# Editing a nanobody against a YbaK domain protein

The surface this nanobody covers is built mainly from two loops, bordered by helices and strands, and it mixes exposed backbone with leucines and acidic side chains. It belongs to a YbaK/aminoacyl-tRNA synthetase-associated domain-containing protein. All structures and binding outcomes here are computed predictions, untested by experiment.

Target sequence: MCHATKQEAYELLDLLAINYQEVNHPAITSVKNLSFTLPGPQVKNLLVKSKKGKQIYFVVLPDEKQADLKLLAEQLNEKRLSFVSEEQVKQLLRVPPGTVNPFALVNDLENEIQVVIDSSIDRNDTVGFHPNSNTSTIIFPFADFERLLAHVDHLPRYEVL

Starting nanobody: QLQLVETGGGLVKPGGSLRLSCVVSGFYFSIKSLAWVRQAPGKELEWVSSIRLHSGKTYYEDSVKGRFTISTDNAKNTLYLQMSSLKPEDTAVYYCARLARYGRRYVFYHWGQGTQVTVSS

This is the structural model for those sequences.
Amino acid sequence: MCHATKQEAYELLDLLAINYQEVNHPAITSVKNLSFTLPGPQVKNLLVKSKKGKQIYFVVLPDEKQADLKLLAEQLNEKRLSFVSEEQVKQLLRVPPGTVNPFALVNDLENEIQVVIDSSIDRNDTVGFHPNSNTSTIIFPFADFERLLAHVDHLPRYEVL
Amino acid sequence: QLQLVETGGGLVKPGGSLRLSCVVSGFYFSIKSLAWVRQAPGKELEWVSSIRLHSGKTYYEDSVKGRFTISTDNAKNTLYLQMSSLKPEDTAVYYCARLARYGRRYVFYHWGQGTQVTVSS
């Protein structure tokens, strides 16, 4: 089983002619005070599942919002949500849980994952994601993020989350 | 830039056969699912058949099961629809389309110019 690589993310960016900034940094392992500053708005990525009907969601939130699964379940019209297990994250996206990112959606070969983006995120600004590695962040226009999602056949829903 | 070009339509008598082709130019290797949809005169678009390129799984609308066969030739970046036992009700413009996940559904979001199939005596 191949693991997703940083090079694969660069290849997607090049294929789509996306201009980006890359910031290298120490591994970001949790929500905390960082010793460095990333340019532009920051987001967090959650891979969550319903217990009923086997729905899997890739949820993009502003970094400052709490990852409240009870609230998210209400907003997604689900009775209950839980985080996808570490093993299932590796099976679906071929990355560790702390490195969940949209470049890895190429690995969702059966298109099982629903992408949901918090509607409060400013679509006229940049967005930042790990390129299959948690020691750097790729920063690029939100419009190009939407092009990436279309390229990997995962059109986003926008919801109040 | 992704383009989908349908060919192979024509006039055929009831009971006849046609093979439609859809040549995909651009990034075929990134596509996960393709479909045939059709639009009969005065009607809305109707899904006909789809295929998942990775698994090879195929799906058919009930009225075409047993008569139509969807397939791909990945070496030629081409989707096919083999149609047999054609009926006047199959008269339509046929489009090949790319599928994407949107919420709990799969939606069509890229399609070609279409190819006309006319079934009449």

Numbering runs sequentially along each chain, without an antibody scheme. Each design edits the parent sequence, the best nanobody so far, and is compared with it.

## K32R/Y102P/Y109H

Binder Lys32 hydrogen-bonds to the target backbone at Leu105, Asp108 and Val152. Binder Tyr102 lies along target Leu155 to Arg157, and binder Tyr109 bonds to target Ala150 and Asp153. What is the impact of K32R/Y102P/Y109H?

Predicted binding strength decreases sharply, and no reliable pose emerges. Arginine may not fit the lysine's niche, though any of the edits could be responsible.

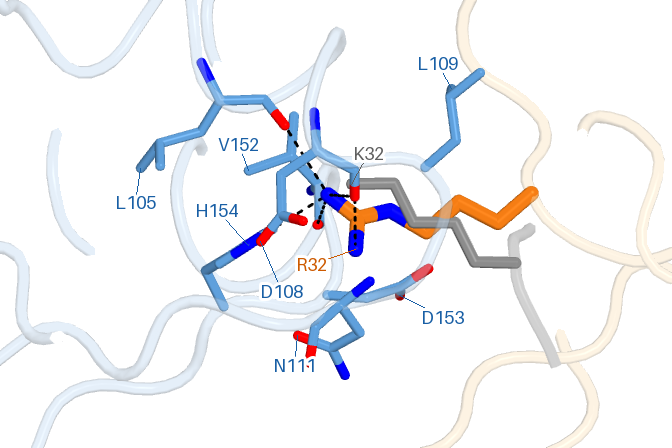
K32R near target Leu105, Asp108 and Val152, with the old side chain gray, the new one orange and target residues blue. The close-ups each come from a single predicted structure, whose polar contacts are dashed; only those that persist from model to model count as bonds in the text.

## H54Y/G103V

Binder His54 rests on target Leu109, while binder Gly103 grazes target Gln114 and Arg157. Would H54Y/G103V be an upgrade?

No, it is a large predicted downgrade, with no convincing placement. Valine might restrict a loop that needs glycine's flexibility, but its effect is not isolated.

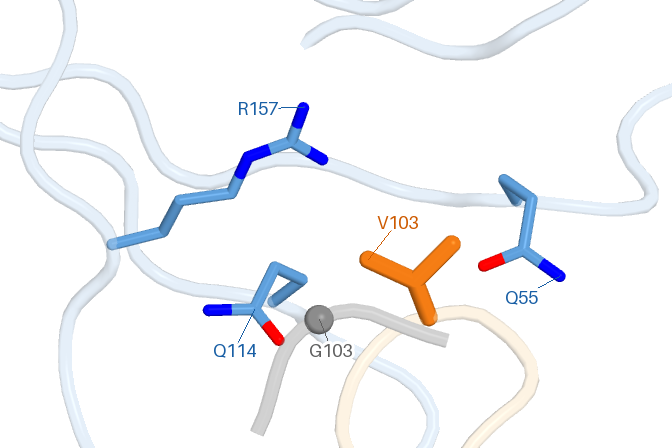
G103V beside target Gln55, Gln114 and Arg157.

## L53V/Y106L

Binder Leu53 has no lasting target contact, and binder Tyr106 hydrogen-bonds to the backbone of target Asn111. How does binding shift, if at all, with L53V/Y106L?

Predicted binding shifts upward, and this becomes the parent sequence. Val53 stays off the target, while Leu106 nestles against target Asn111. Binder Lys32 trades its hydrogen bond to target Asn111 for one to His154, and binder Arg104 loses its backbone bond to target Gln114. The smaller leucine may let the interface settle differently.

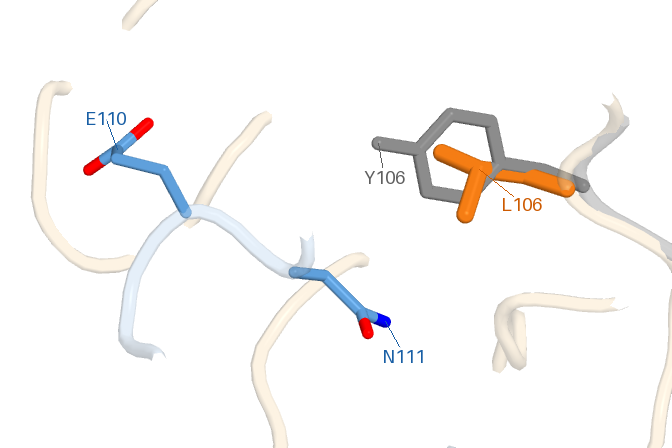
Y106L beside target Glu110 and Asn111.

## F27V/K32Y

Binder Phe27 covers target Leu15 and His151, and binder Lys32 links both target loops. How does F27V/K32Y look for binding?

Poor: modelled binding deteriorates badly, leaving no dependable pose. Valine has less reach than phenylalanine, and tyrosine cannot mimic lysine's ammonium group, so both could contribute.

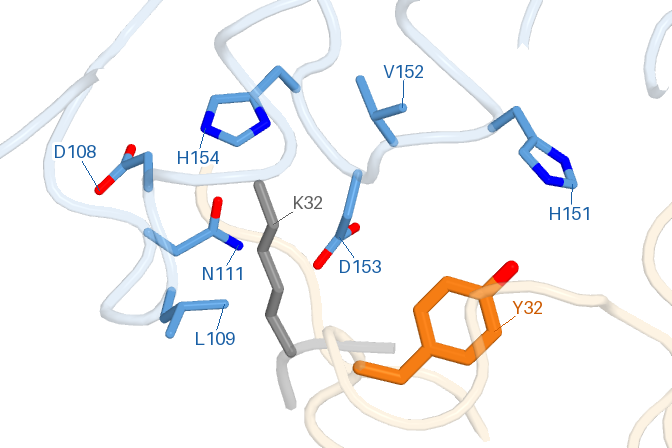
K32Y among target Asp108, Asn111, Val152 and His154.

## R104N/Y109I

Binder Arg104 leans on target Gln55 and forms a salt bridge with Glu78. Binder Tyr109 now simply rests on target Leu155. Is R104N/Y109I likely to make the binder stickier?

Yes, it is predicted to be stickier, and both edits carry forward. Asn104 only skims target Gln55 and Gln114, and Ile109 makes glancing contact around target Leu155. These contacts do not explain the gain.

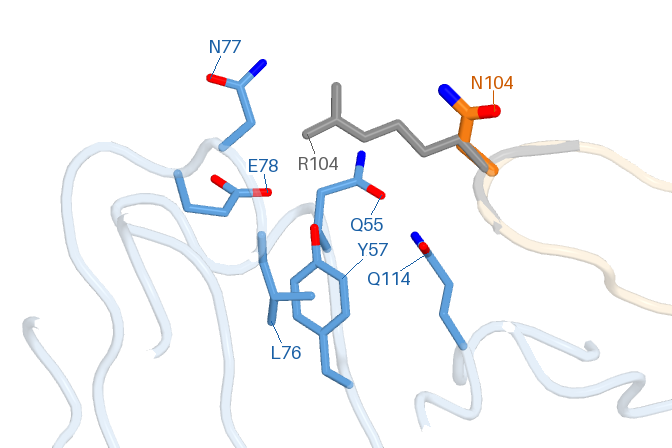
R104N near target Gln55, Glu78 and Gln114.

## I31E/R52H

Binder Ile31 brushes target Asp153, and binder Arg52 hydrogen-bonds to the backbone of target Glu110. What does I31E/R52H do to binding strength?

Computed strength falls steeply, with no trustworthy pose. A new negative charge beside target Asp153 is a plausible cause.

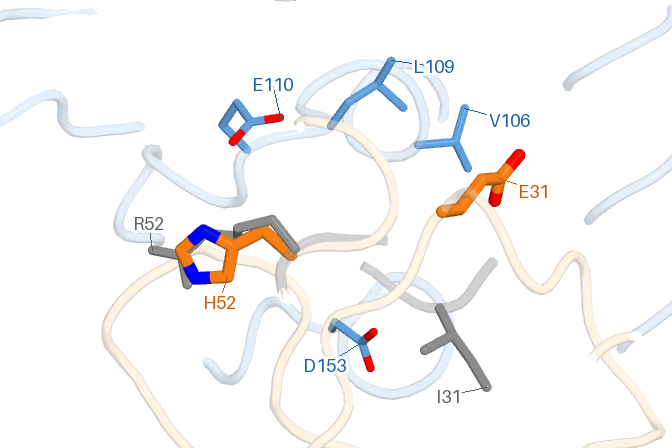
I31E/R52H laid onto the parent's pose, near target Glu110 and Asp153.

## R98Y/A100S

Binder Arg98 pairs with target Asp153 and bonds to the backbone of His151. Binder Ala100 sits against target Asp153 and Leu155. Would swapping in R98Y/A100S be an upgrade?

No, the prediction is a severe downgrade without a settled pose. Tyrosine cannot supply the salt bridge, and serine adds polarity to a close contact, so either may hurt.

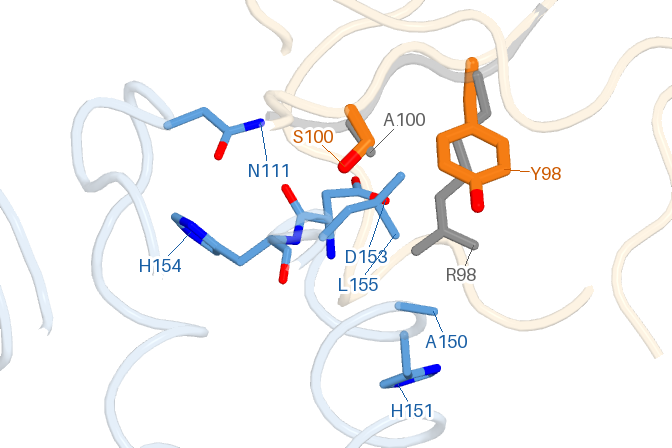
R98Y/A100S laid onto the parent's pose, beside target His151, Asp153 and Leu155.

## F27H/G103K

Binder Phe27 lies against target Leu15 and His151, and binder Gly103 just reaches target Gln114 and Arg157. Does binding shift with F27H/G103K?

It shifts far downward in the prediction, and the pose moves. His27 keeps the same target partners, while the backbone of Lys103 bonds to target Gln114. A more polar ring or the loss of glycine's flexibility could be the cost.

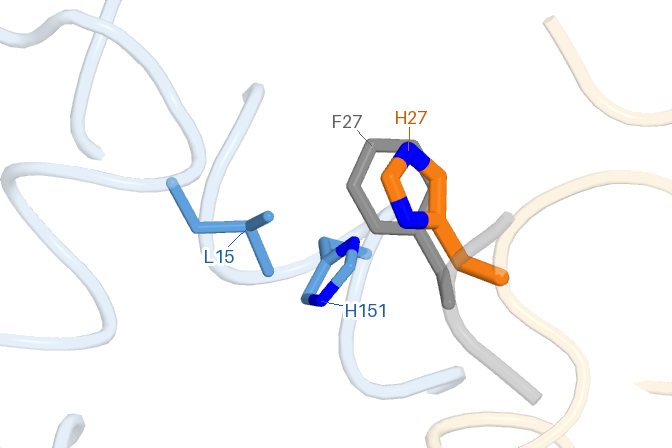
F27H against target Leu15 and His151.

## R98G/N104D

Binder Arg98 holds target His151 and Asp153, whereas binder Asn104 hardly meets target Gln55 and Gln114. How does R98G/N104D look?

Poor: predicted binding is far weaker, and no clear pose forms. Glycine removes the salt bridge, and aspartate may be repelled by target Glu78.

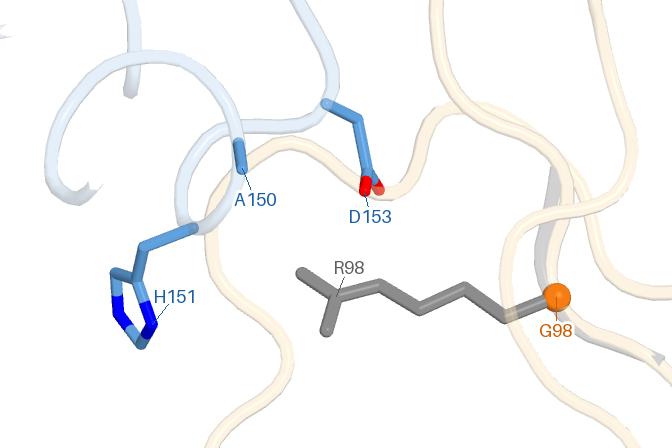
R98G laid onto the parent's pose, near target Ala150, His151 and Asp153.

## S30L/N104R/F108P

Binder Ser30 grazes target His151 and Asp153, binder Asn104 skims target Gln55 and Gln114, and binder Phe108 has no consistent contact. Is S30L/N104R/F108P likely to be stickier?

Yes, tighter binding is expected, and this becomes the parent sequence. Leu30 presses on target His151, Arg104 regains target Gln55 and the Glu78 salt bridge, and Pro108 stays off the target. Added packing and charge pairing may help, as might a stiffer loop, but the contributions cannot be separated.

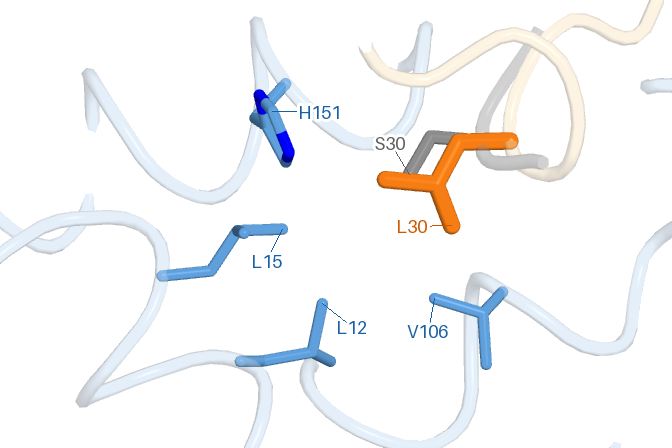
S30L near target Leu12, Leu15, Val106 and His151.

## H54R/R104G/L106Y

Binder His54 touches target Leu109, binder Arg104 engages target Gln55 and Glu78, and binder Leu106 meets target Asn111. What is the impact of H54R/R104G/L106Y?

Predicted binding strength decreases. Arg54 keeps target Leu109 and Tyr106 adds a bond to the backbone of target Asn111, but Gly104 gives up the salt bridge. Binder Lys32 and Arg101 also lose their packing against target Val106 and Gln114, respectively, suggesting a looser fit overall.

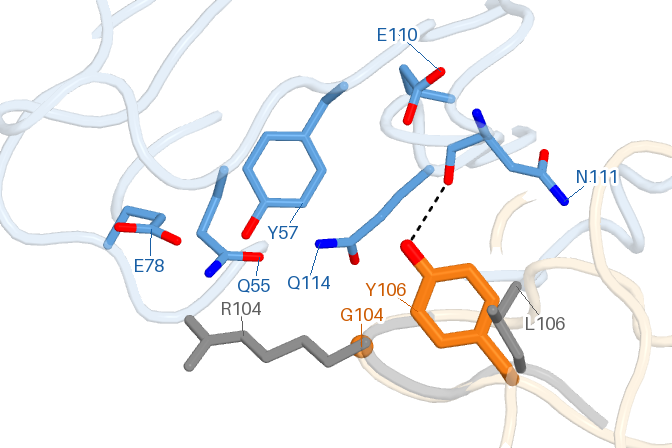
R104G/L106Y with target Gln55, Glu78, Asn111 and Gln114.

## R105G/I109Y

Binder Arg105 has no regular target partner, and binder Ile109 rests on target Leu155. Would R105G/I109Y be an upgrade?

No, the prediction is more of a wash, so the parent sequence stays. Tyr109 keeps target Leu155 and hydrogen-bonds to Asp153 and the Ala150 backbone, while binder Arg52 gains a salt bridge to target Glu110. These polar contacts may only repay the cost of displacing water, or R105G may offset them.

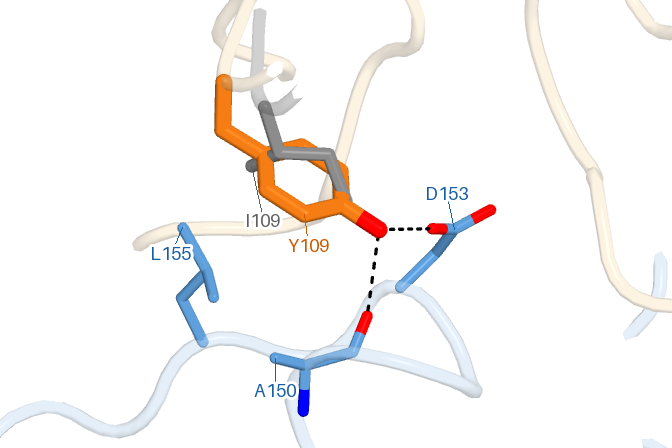
I109Y beside target Ala150, Asp153 and Leu155.

## K32H/R104Y/V107M

Binder Lys32 bonds to the target backbone and His154, binder Arg104 pairs with target Glu78, and binder Val107 brushes target Leu155. How does binding shift with K32H/R104Y/V107M?

Modelled binding drops sharply, with no credible pose. Histidine is probably too short to replace the lysine, although the accompanying edits cloud the cause.

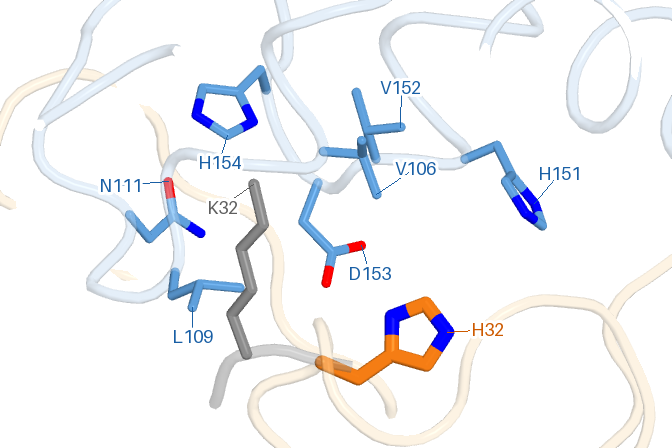
K32H among target Val106, Asn111, Val152 and His154.

## L30I/A100R

Binder Leu30 lies on target His151, and binder Ala100 tucks against target Asp153 and Leu155. How does L30I/A100R look for binding?

Poor: computed binding deteriorates greatly, and the nanobody cannot be placed reliably. Crowding from arginine in an alanine-sized space seems a likelier cause than the modest change to isoleucine.

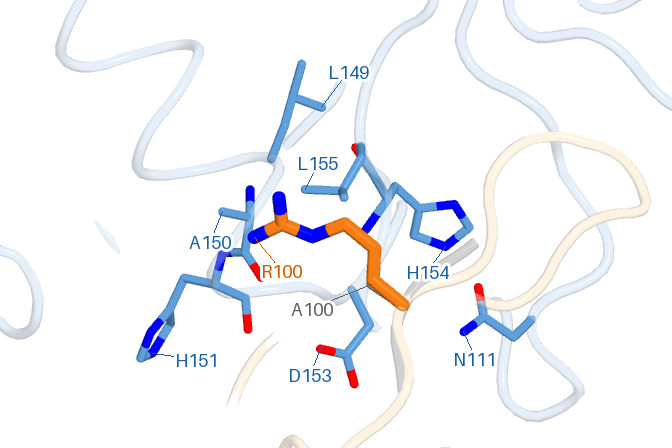
A100R laid onto the parent's pose, near target Asp153, His154 and Leu155.

## R52H/R104P

Binder Arg52 now only grazes target Glu110, while binder Arg104 contacts target Gln55 and Glu78. Is R52H/R104P likely to make the binder stickier?

No, predicted binding is about unchanged, and the parent sequence stays. His52 still grazes target Glu110, Pro104 skims target Gln114, and binder Lys32 gains packing against target His154. The Glu78 salt bridge therefore looks dispensable. Tolerance of R52H also points to I31E as the earlier problem, albeit in a different parent.

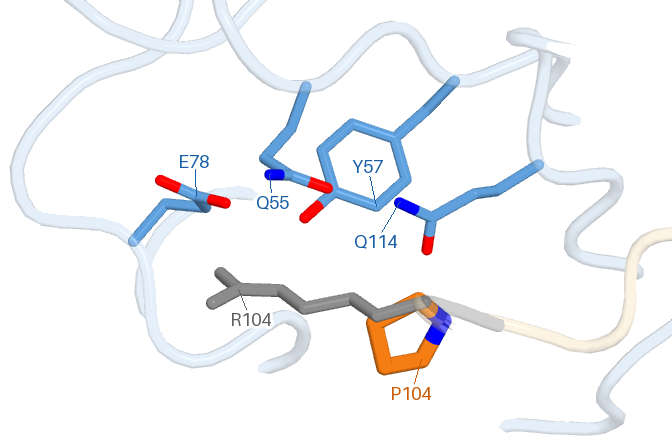
R104P near target Gln55, Glu78 and Gln114.

## S30L/L53V/Y106L/F108P/Y109I and what the target wants

The best design carries these edits, with binder Arg104 back as it began. Its predicted binding is far better than the starting nanobody's, and its modelled interface is moderately confident.

Final nanobody: QLQLVETGGGLVKPGGSLRLSCVVSGFYFLIKSLAWVRQAPGKELEWVSSIRVHSGKTYYEDSVKGRFTISTDNAKNTLYLQMSSLKPEDTAVYYCARLARYGRRLVPIHWGQGTQVTVSS

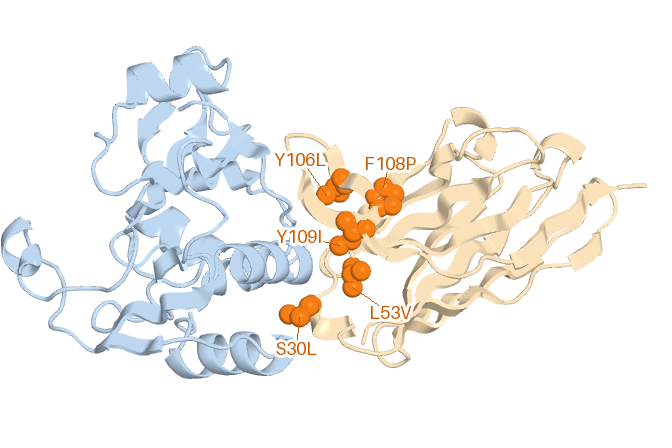
The final complex, with the target pale blue, the binder pale orange and side chains that differ from the start as orange spheres.

The predictions favor a binder with Lys32 reaching the target backbone between the loops, Arg98 pairing with target Asp153, and a small Ala100 against target Asp153 and Leu155. They also favor aromatic Phe27 over target Leu15 and His151, and a flexible binder Gly103. Every design replacing one of these fares far worse, though always alongside other edits. Binder Arg101 pairs backbone to backbone with target Asp153 and Leu155, but is never varied. Its neighbor Tyr102 lays a ring along target Leu155 to Arg157.

Around that core, the favored binder packs Leu30, Leu106 and Ile109 against target His151, Asn111 and Leu155, respectively. Binder positions 104 and 109 appear to accept quite different side chains, and extra hydrogen bonds do not guarantee a predicted gain. The changes to avoid, on these predictions, are replacing the binder's Lys32 or Arg98, adding bulk at its positions 100 or 103, and placing an acid near target Asp153.